Variants of an antibody Fv against a bacterial DUF952 domain-containing protein

The target is a DUF952 domain-containing protein from bacteria, represented by this sequence: MIYKLLTSTEWDAAREAGHFAGSAVDRQDGFIHLSAAGQLVETARRHFAGATGLTLLAVDPEALGPELRWEPSRGGELFPHLYGTLPVAAVIEAHALPADTPPADAVAHLLG

The starting Fv, with its heavy and light chains each numbered sequentially, is: VH: QITLKESGPTLVKPTQTLTLTCTFSGFSLAGSYVQVSWIRQPPGKALEWLASIIDMDDKYYNPSLKSRLTVTKDTSKNQVVLTMTNMDPVDTATYYCARIGAGAKFYWGQGTLVTVSS VL: DIQMTQSPSSLSTSVGDRVTITCRASQDINTFLAWYQQKPGKAPKLLIYDATSLESGVASRFSGSGSGTDFTFTISSLQPEDVATYFCQQSLSRALTFGQGTKLEIK

Predicted structure:
Amino acid sequence: MIYKLLTSTEWDAAREAGHFAGSAVDRQDGFIHLSAAGQLVETARRHFAGATGLTLLAVDPEALGPELRWEPSRGGELFPHLYGTLPVAAVIEAHALPADTPPADAVAHLLG
Amino acid sequence: QITLKESGPTLVKPTQTLTLTCTFSGFSLAGSYVQVSWIRQPPGKALEWLASIIDMDDKYYNPSLKSRLTVTKDTSKNQVVLTMTNMDPVDTATYYCARIGAGAKFYWGQGTLVTVSS
Amino acid sequence: DIQMTQSPSSLSTSVGDRVTITCRASQDINTFLAWYQQKPGKAPKLLIYDATSLESGVASRFSGSGSGTDFTFTISSLQPEDVATYFCQQSLSRALTFGQGTKLEIK
């Protein structure tokens, strides 16, 4: 299972379209940034601190095919990068994060 | 079109501190997850990696030069800055910045020659 | 620190000949290897990324092969404009390392 944090507005638009084309940073970097379970809390802490209106997606990596690549990034670890759009059908779970909880704490609780 | 451009002094005296700036156009460093690296090449010699910065606090330095190097991001100016202390004539080189892009490919600036001489 | 050992250090050969250059990594780097061409006074030009993938706009006579520790760069038929220095780069580590370079000349 791999994970994506995005705004709930972005998720709403993706559900309407049938796919997610990436947040602004994903489109600029040229791939959709995803996280393994062991990477998610630190990603939330580094990149989503103070953010509200977030949704956490749990994504089936087997549904993504060869456009999913594991590439070196933070700390020299391999991170999942999707070179394409994320189909809504590949999303197993979607969790709106509580507005009164820091994103890192919320995702840690959901991982559980 | 994303571009990188190195800027800074072309002549530095021994013992001085070198400050080089890599300025991005068509690309925003704010919130970016991509690696930016500094590499140098002495005339007629192989390339030598100096430093990398990934996000805000994930920094890496060449161990043999670590005490002399600092790399930072200035997202308000869309720049990555390298500082190298106690310059010596052996540090004369072309200095490049490079970023990782799609396909895990590195994209290089044109480079800037820095000569260290009295 | 991942060491890249490149050979030969120089090569002189004829137009139309096949050119082969090798890089060996001190540890397994999977396919995180690139090949560059560099002409005097110029920044490196990417030719091959991910060990085997040809960069857009690069001539098809250039190719790369290998994975793990042993990598090969090939020019199938040398052209006059291919006179340059060639080198590999590993990108598995955030501490990037480069081959020493191969100076290619026509004779």
């Amino acid at each position: 299972m791999i994970y994506k944090l995005l705004t709930s507005t972005e998720w709403d638009a993706a559900r309407e379209a049938g796919h997610f084309a990436g947040s602004a940073v994903d489109r600029q970097d040229g791939f959709i940034h995803l996280s393994a379970a062991g990477q998610l809390v630190e990603t939330a802490r580094r990149h989503f601190a103070g953010a509200t209106g977030l949704t956490l997606l749990a994504v089936d990596p087997e549904a993504l095919g060869p456009e999913l690549r594991w590439e070196p990034s933070r700390g020299g670890e391999l991170f999942p990068h999707l070179y394409g759009t994320l189909p809504v059908a590949a999303v197993i779970e979607a969790h709106a994060l509580p507005a009164d909880t820091p994103p890192a704490d919320a995702v840690a609780h959901l991982l559980g | 079109q994303i571009t990188l451009k190195e800027s800074g002094p072309t002549l530095v005296k021994p013992t001085q501190t070198l400050t080089l700036t890599c300025t991005f156009s068509g690309f925003s460093l704010a919130g970016s997850y991509v690696q930016v690296s500094w590499i140098r090449q002495p005339p007629g010699k192989a390339l030598e990696w100096l430093a990398s910065i990934i996000d805000m606090d994930d920094k890496y330095y060449n161990p043999s030069l670590k005490s002399r190097l600092t790399v930072t991001k200035d997202t308000s100016k869309n720049q990555v800055v390298l500082t190298m202390t106690n310059m010596d004539p052996v540090d004369t080189a072309t200095y490049y910045c490079a970023r990782i892009g799609a396909g895990a490919k590195f994209y290089w600036g044109q480079g800037t020659l820095v000569t260290v001489s009295s | 620190d991942i060491q890249m050992t490149q050979s030969p250090s120089s090569l002189s050969t004829s137009v139309g000949d096949r050119v082969t250059i090798t890089c060996r990594a001190s540890q397994d780097i999977n396919t995180f290897l690139a090949w560059y061409q560099q002409k005097p006074g110029k920044a490196p030009k990417l030719l091959i990324y991910d060990a085997t993938s040809l960069e857009s706009g690069v001539a098809s006579r250039f190719s790369g092969s290998g994975s793990g520790t042993d990598f090969t760069f090939t020019i199938s038929s040398l052209q006059p404009e291919d006179v340059a220095t060639y080198f590999c780069q590993q990108s598995l580590s955030r501490a990037l390392t480069f081959g020493q370079g191969t100076k290619l000349e026509i004779k």

Nothing here has been measured at the bench, and all structures and effects on binding are computed predictions.

1. The first mutant, heavy G31R in CDR-H1, is predicted to bind far worse than the starting Fv, which remains the baseline. Heavy Gly31 only grazes target Val25, and with arginine in its place the complex cannot be modelled reliably, so there are no new contacts to explain the loss.

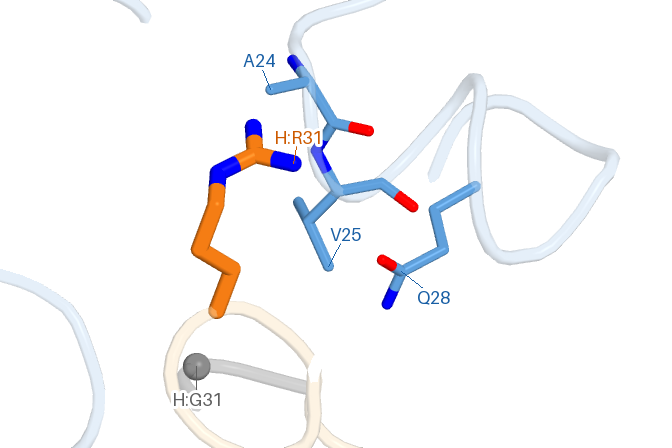
Heavy G31R laid onto the baseline pose near target Ala24, Val25 and Gln28, with the old residue gray, the new one orange and the target's residues blue. These views use one predicted model apiece and draw its polar contacts as dashes; the description keeps to bonds found in a majority of the models.

2. Heavy I54E, in CDR-H2, is predicted to improve binding and becomes the baseline. The isoleucine rests against target Ser73, whereas the glutamate hydrogen-bonds to the backbone of target Gly75. Heavy Asp58 leaves target Arg74 and Gly75 for a salt bridge with target Arg46, and the heavy Gly31 backbone gains a hydrogen bond to target Gln28. An acidic side chain plausibly suits this arginine-rich region.

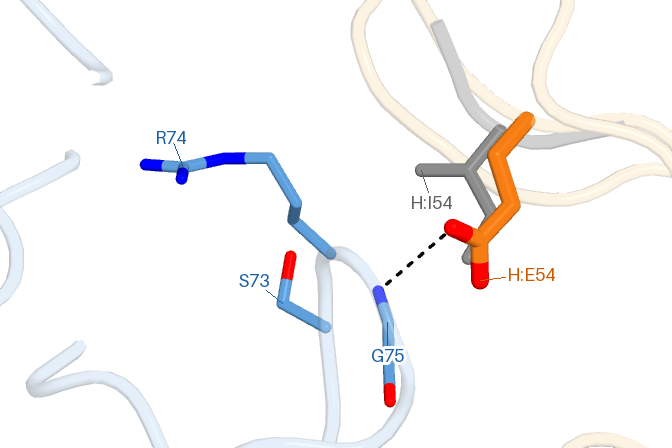
Heavy I54E beside target Ser73, Arg74 and Gly75.

3. With heavy V34K in CDR-H1, the modelled interaction gets weaker, and valine stays. Heavy Val34 lies against target Asp29, but the lysine meets target Phe31 instead of pairing with that acid. Backbone hydrogen bonds from heavy Gly31 to target Gln28 and from heavy Tyr33 to target Asp29 disappear, suggesting that the longer side chain unsettles the loop.

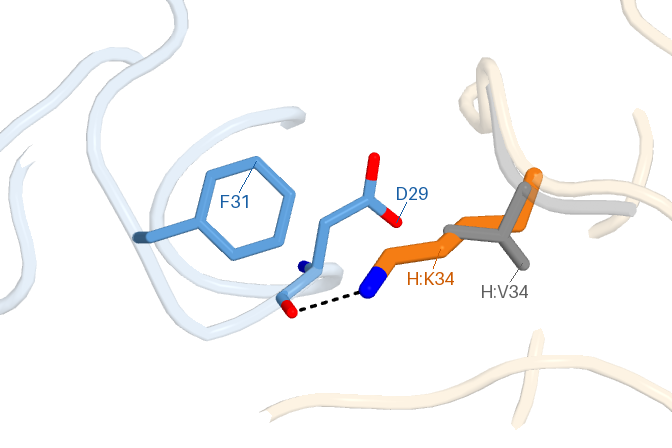
Heavy V34K with target Asp29 and Phe31.

4. The CDR-H2 mutant heavy E54A/D55W is expected to be a much weaker binder and is set aside. It removes the glutamate bonded to target Gly75 and the aspartate that pairs with target Arg46 and touches target His47. No dependable pose emerges. Lost negative charge or added bulk could be responsible, and the two swaps cannot be separated.

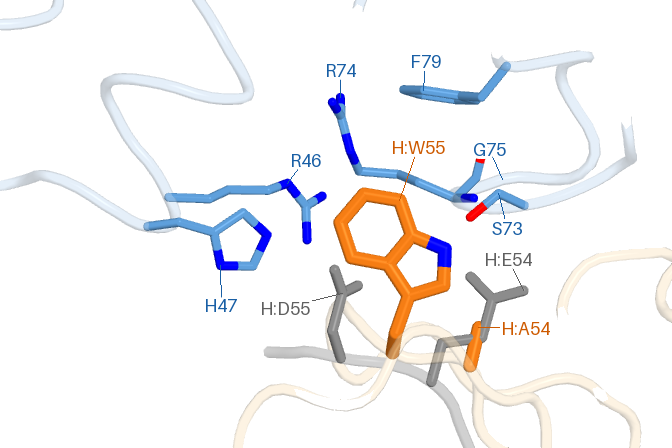
Heavy E54A/D55W overlaid on the baseline pose near target Arg46, His47, Arg74 and Gly75.

5. Heavy D58E/light R94V, in CDR-H2 and CDR-L3, leaves predicted binding about the same, so the baseline stands. Heavy Glu58 preserves the salt bridge to target Arg46, while light residue 94 shifts from target Gly76 to Gly75. New heavy-chain contacts with target Arg74 and Glu71 may offset the loss of CDR-H1 hydrogen bonds to target Gln28 and Asp29.

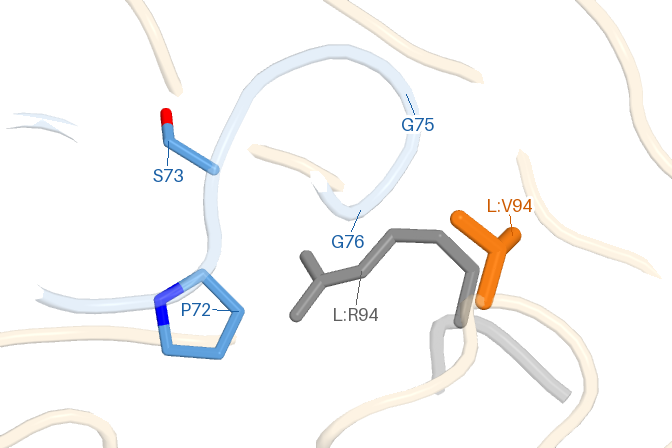
Light R94V beside target Pro72, Ser73, Gly75 and Gly76.

6. Heavy E54Y is predicted to diminish binding sharply, and glutamate is retained. The tyrosine hydrogen-bonds to target His47 and leans on both it and target Arg74, but gives up the bond to target Gly75. The backbone bonds from heavy Gly31 and Tyr33 also go. A large neutral ring seems a poor substitute for the carboxylate, despite its new contacts.

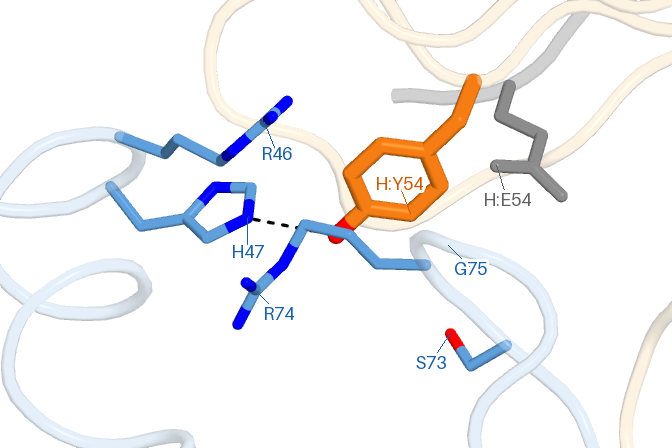
Heavy E54Y among target Arg46, His47, Arg74 and Gly75.

7. For heavy D55G/D58A in CDR-H2, the modelled interaction gets much weaker, and neither swap is kept. Both aspartates form salt bridges with target Arg46 in the baseline, and without them the Fv has no reliable placement. That arginine probably needs an acidic partner, although the share of each aspartate is unresolved.

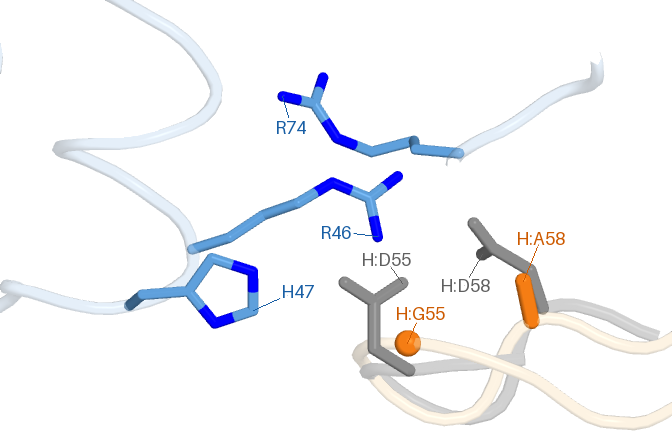
Heavy D55G/D58A placed on the baseline pose with target Arg46, His47 and Arg74.

8. Heavy E54R is predicted to impair binding severely and is dropped. A positive side chain replaces the carboxylate that bonds to target Gly75, and the resulting pose is too uncertain to interpret. Repulsion from nearby target Arg74 is a reasonable inference.

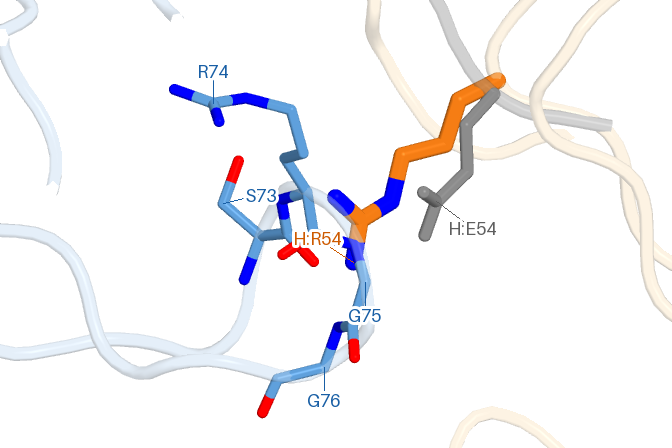
Heavy E54R superimposed on the baseline pose by target Ser73, Arg74, Gly75 and Gly76.

9. The mutant heavy Q35D/A104G, spanning CDR-H1 and CDR-H3, is predicted to bind far worse and is not carried forward. Direct contacts explain little: heavy residue 35 has no persistent partner in either form, and heavy residue 104 only brushes target Glu71 and Tyr83 in both. Heavy Glu54 gains contact with target Arg74, but heavy Gly31, Ser32 and Tyr33 lose hydrogen bonds to the target, so altered loop shape may be involved.

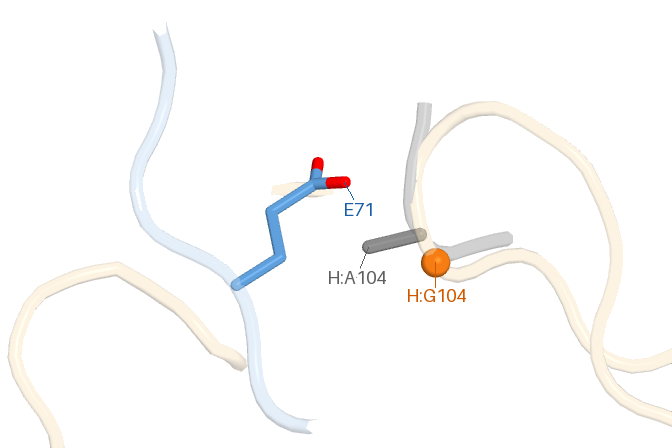
Heavy A104G next to target Glu71.

10. Heavy G103Y, in CDR-H3, is predicted to boost binding and joins the baseline. The glycine's backbone hydrogen bond to target Tyr83 survives, and the new ring settles against target Arg69 and Tyr83. Aromatic rings pair well with both arginine and other rings, so the gain likely comes from this added packing.

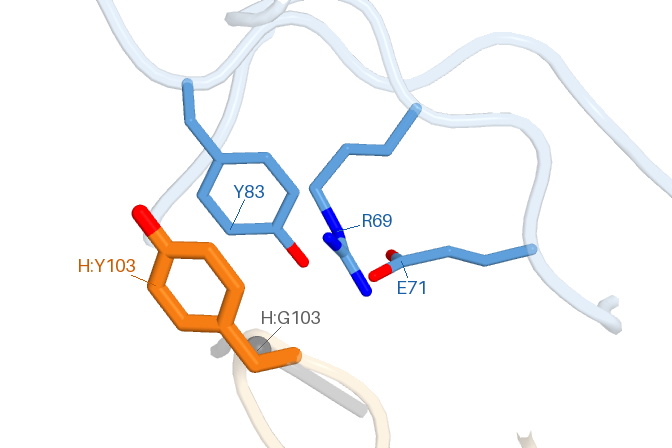
Heavy G103Y with target Arg69, Glu71 and Tyr83.

11. Heavy G31R/light R94I, in CDR-H1 and CDR-L3, is expected to be a stronger binder, and both swaps enter the baseline. Heavy residue 31 trades its backbone bond to target Gln28 for a salt bridge with target Asp29. Light Arg94 lies along target Pro72, Gly75 and Gly76, whereas the isoleucine has no lasting contact in this model. The salt bridge is a tempting explanation, but heavy G31R alone fares badly in the starting Fv. Its effect may depend on the intervening swaps or on light Ile94, and neither swap can take sole credit.

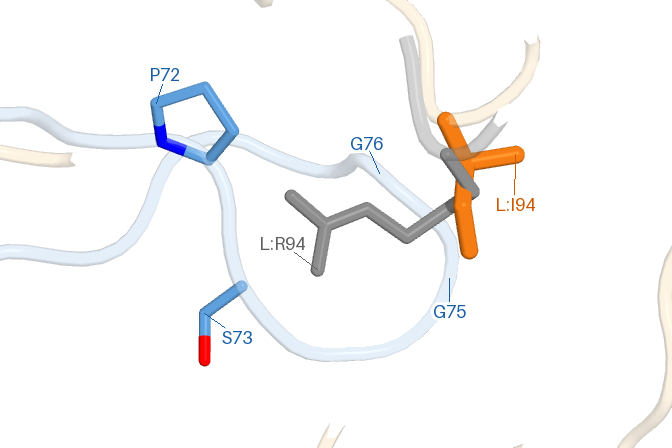
Light R94I near target Pro72, Ser73, Gly75 and Gly76.

12. Combining swaps in CDR-H2 and CDR-L3, heavy Y60A/light S91R is predicted to impair binding, leaving the baseline unchanged. Alanine loses the faint contact of heavy Tyr60 with target Gly75, while light residue 91 just reaches target Pro72 as either serine or arginine. These marginal contacts do not account for the decline.

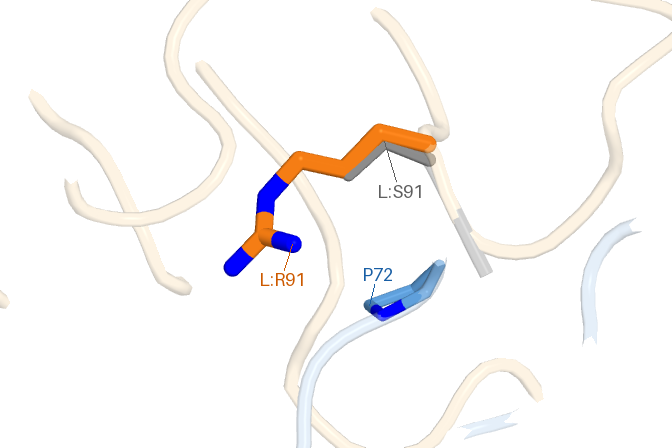
Light S91R beside target Pro72.

13. With heavy I100K in CDR-H3, the modelled interaction gets stronger, and this mutant becomes the baseline. The isoleucine hardly reaches target Pro72, but the lysine hydrogen-bonds to that residue's backbone. Its length and terminal amine appear well suited to a carbonyl that a hydrocarbon side chain cannot satisfy.

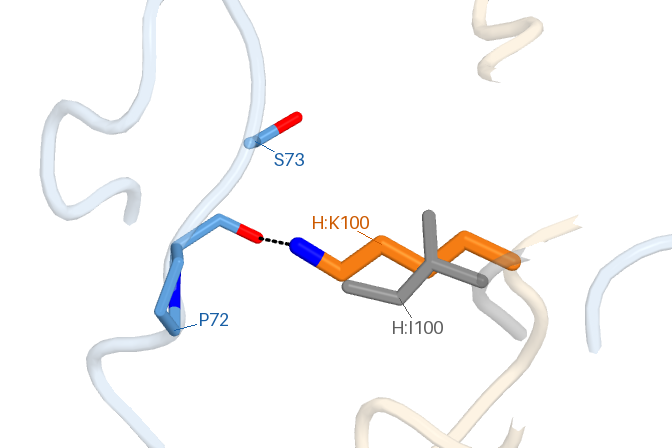
Heavy I100K with target Pro72 and Ser73.

14. Heavy Y33A, in CDR-H1, is predicted to bind worse, so tyrosine stays. The ring nestles against target Val25, His33 and His47, while alanine keeps only a trace of the His47 contact. Heavy Arg31 loses its salt bridge, and heavy Ser32 moves from target His47 to Asp29. New contacts from heavy Phe27 and Ser28 to target Gln28 apparently do not compensate.

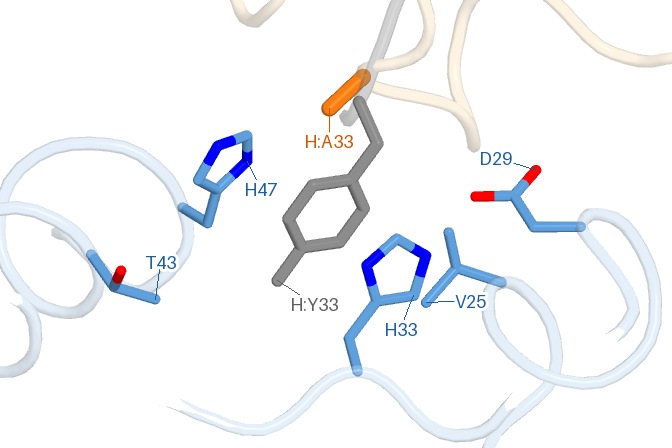
Heavy Y33A among target Val25, Asp29, His33 and His47.

15. The CDR-H2 swap heavy Y60D is predicted to diminish binding and is not adopted. Locally, only a glancing contact with target Gly75 is lost. Farther off, CDR-H1 turns toward target Gln28, giving up the heavy Arg31 salt bridge and the hold of heavy Ser32 on target His47. The cost may therefore be indirect.

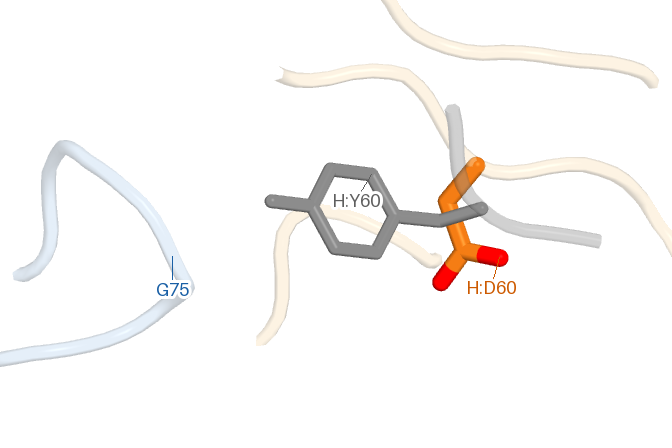
Heavy Y60D near target Gly75.

16. Heavy Y103G, which restores the original CDR-H3 residue, is expected to give a far weaker binder, and the baseline holds. The backbone bond to target Tyr83 persists, but the ring's packing against target Arg69 and Tyr83 is gone. Light Phe32 gains contact with target Leu78, which seems to do little to replace it.

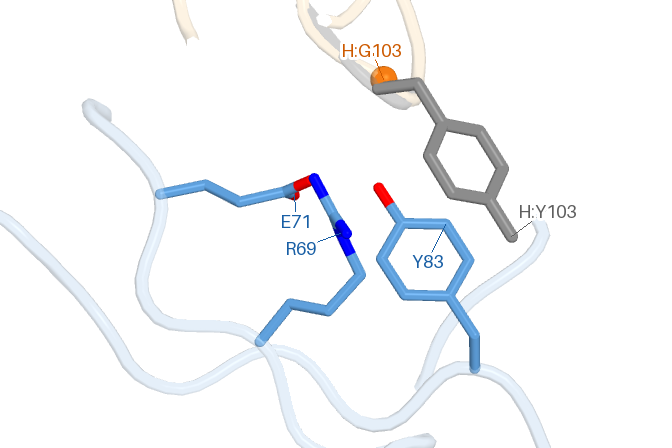
Heavy Y103G with target Arg69, Glu71 and Tyr83.

17. For heavy M56Y in CDR-H2, the modelled interaction gets weaker, and methionine is kept. Both side chains lie against target Arg46, so that contact does not explain the difference. As with heavy Y60D, CDR-H1 gains contacts with target Gln28 while heavy Arg31 and Ser32 release target Asp29 and His47, perhaps because the rigid ring changes how the Fv sits.

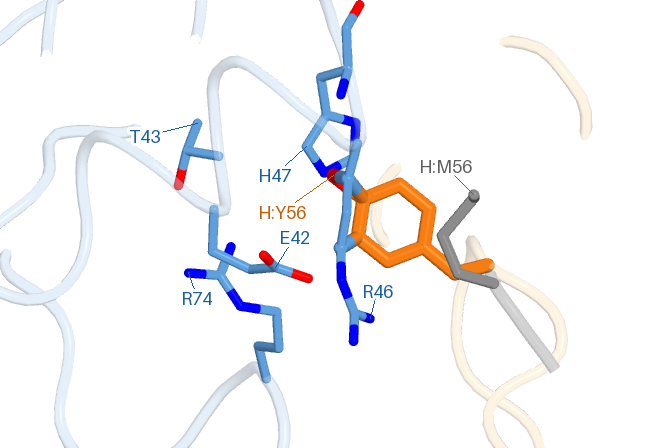
Heavy M56Y near target Glu42, Thr43, Arg46, His47 and Arg74.

The best design is mutant 13, which carries heavy G31R/I54E/I100K/G103Y and light R94I and is predicted to bind far better than the starting Fv. Its sequence is: VH: QITLKESGPTLVKPTQTLTLTCTFSGFSLARSYVQVSWIRQPPGKALEWLASIEDMDDKYYNPSLKSRLTVTKDTSKNQVVLTMTNMDPVDTATYYCARKGAYAKFYWGQGTLVTVSS VL: DIQMTQSPSSLSTSVGDRVTITCRASQDINTFLAWYQQKPGKAPKLLIYDATSLESGVASRFSGSGSGTDFTFTISSLQPEDVATYFCQQSLSIALTFGQGTKLEIK

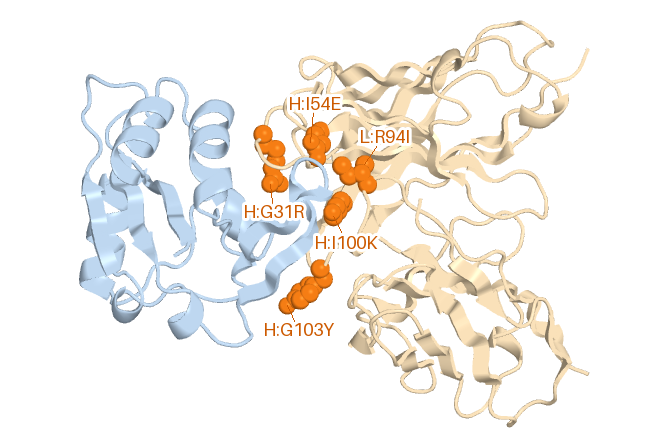
The final complex, with the target pale blue, the Fv pale orange and side chains that differ from the start as orange spheres.

The final interface is modelled with confidence and rests mostly on the heavy chain. The predictions favor an acidic CDR-H2 facing target Arg46 and Arg74, with glutamate at heavy 54 to reach the target Gly75 backbone and a carboxylate at heavy 58 to pair with target Arg46. They favor tyrosine at heavy 33, against target Val25, His33 and His47, and at heavy 103, against target Arg69 and Tyr83. Heavy 100 benefits from lysine, a long hydrogen-bond donor for the target Pro72 backbone. Heavy Arg31, paired with target Asp29, and light Ile94, which rests on target Gly75 and Gly76 in the final model, are supported only in combination. Light Phe32 against target Glu71 and Pro72, and light Asp50 paired with target Arg69, also take part but are never varied.

The predictions disfavor arginine or tyrosine at heavy 54, stripping acids from CDR-H2, and removing the ring at heavy 33 or 103. They also argue for keeping heavy Val34, Met56 and Tyr60, where single swaps disturb the hold of CDR-H1 on the target.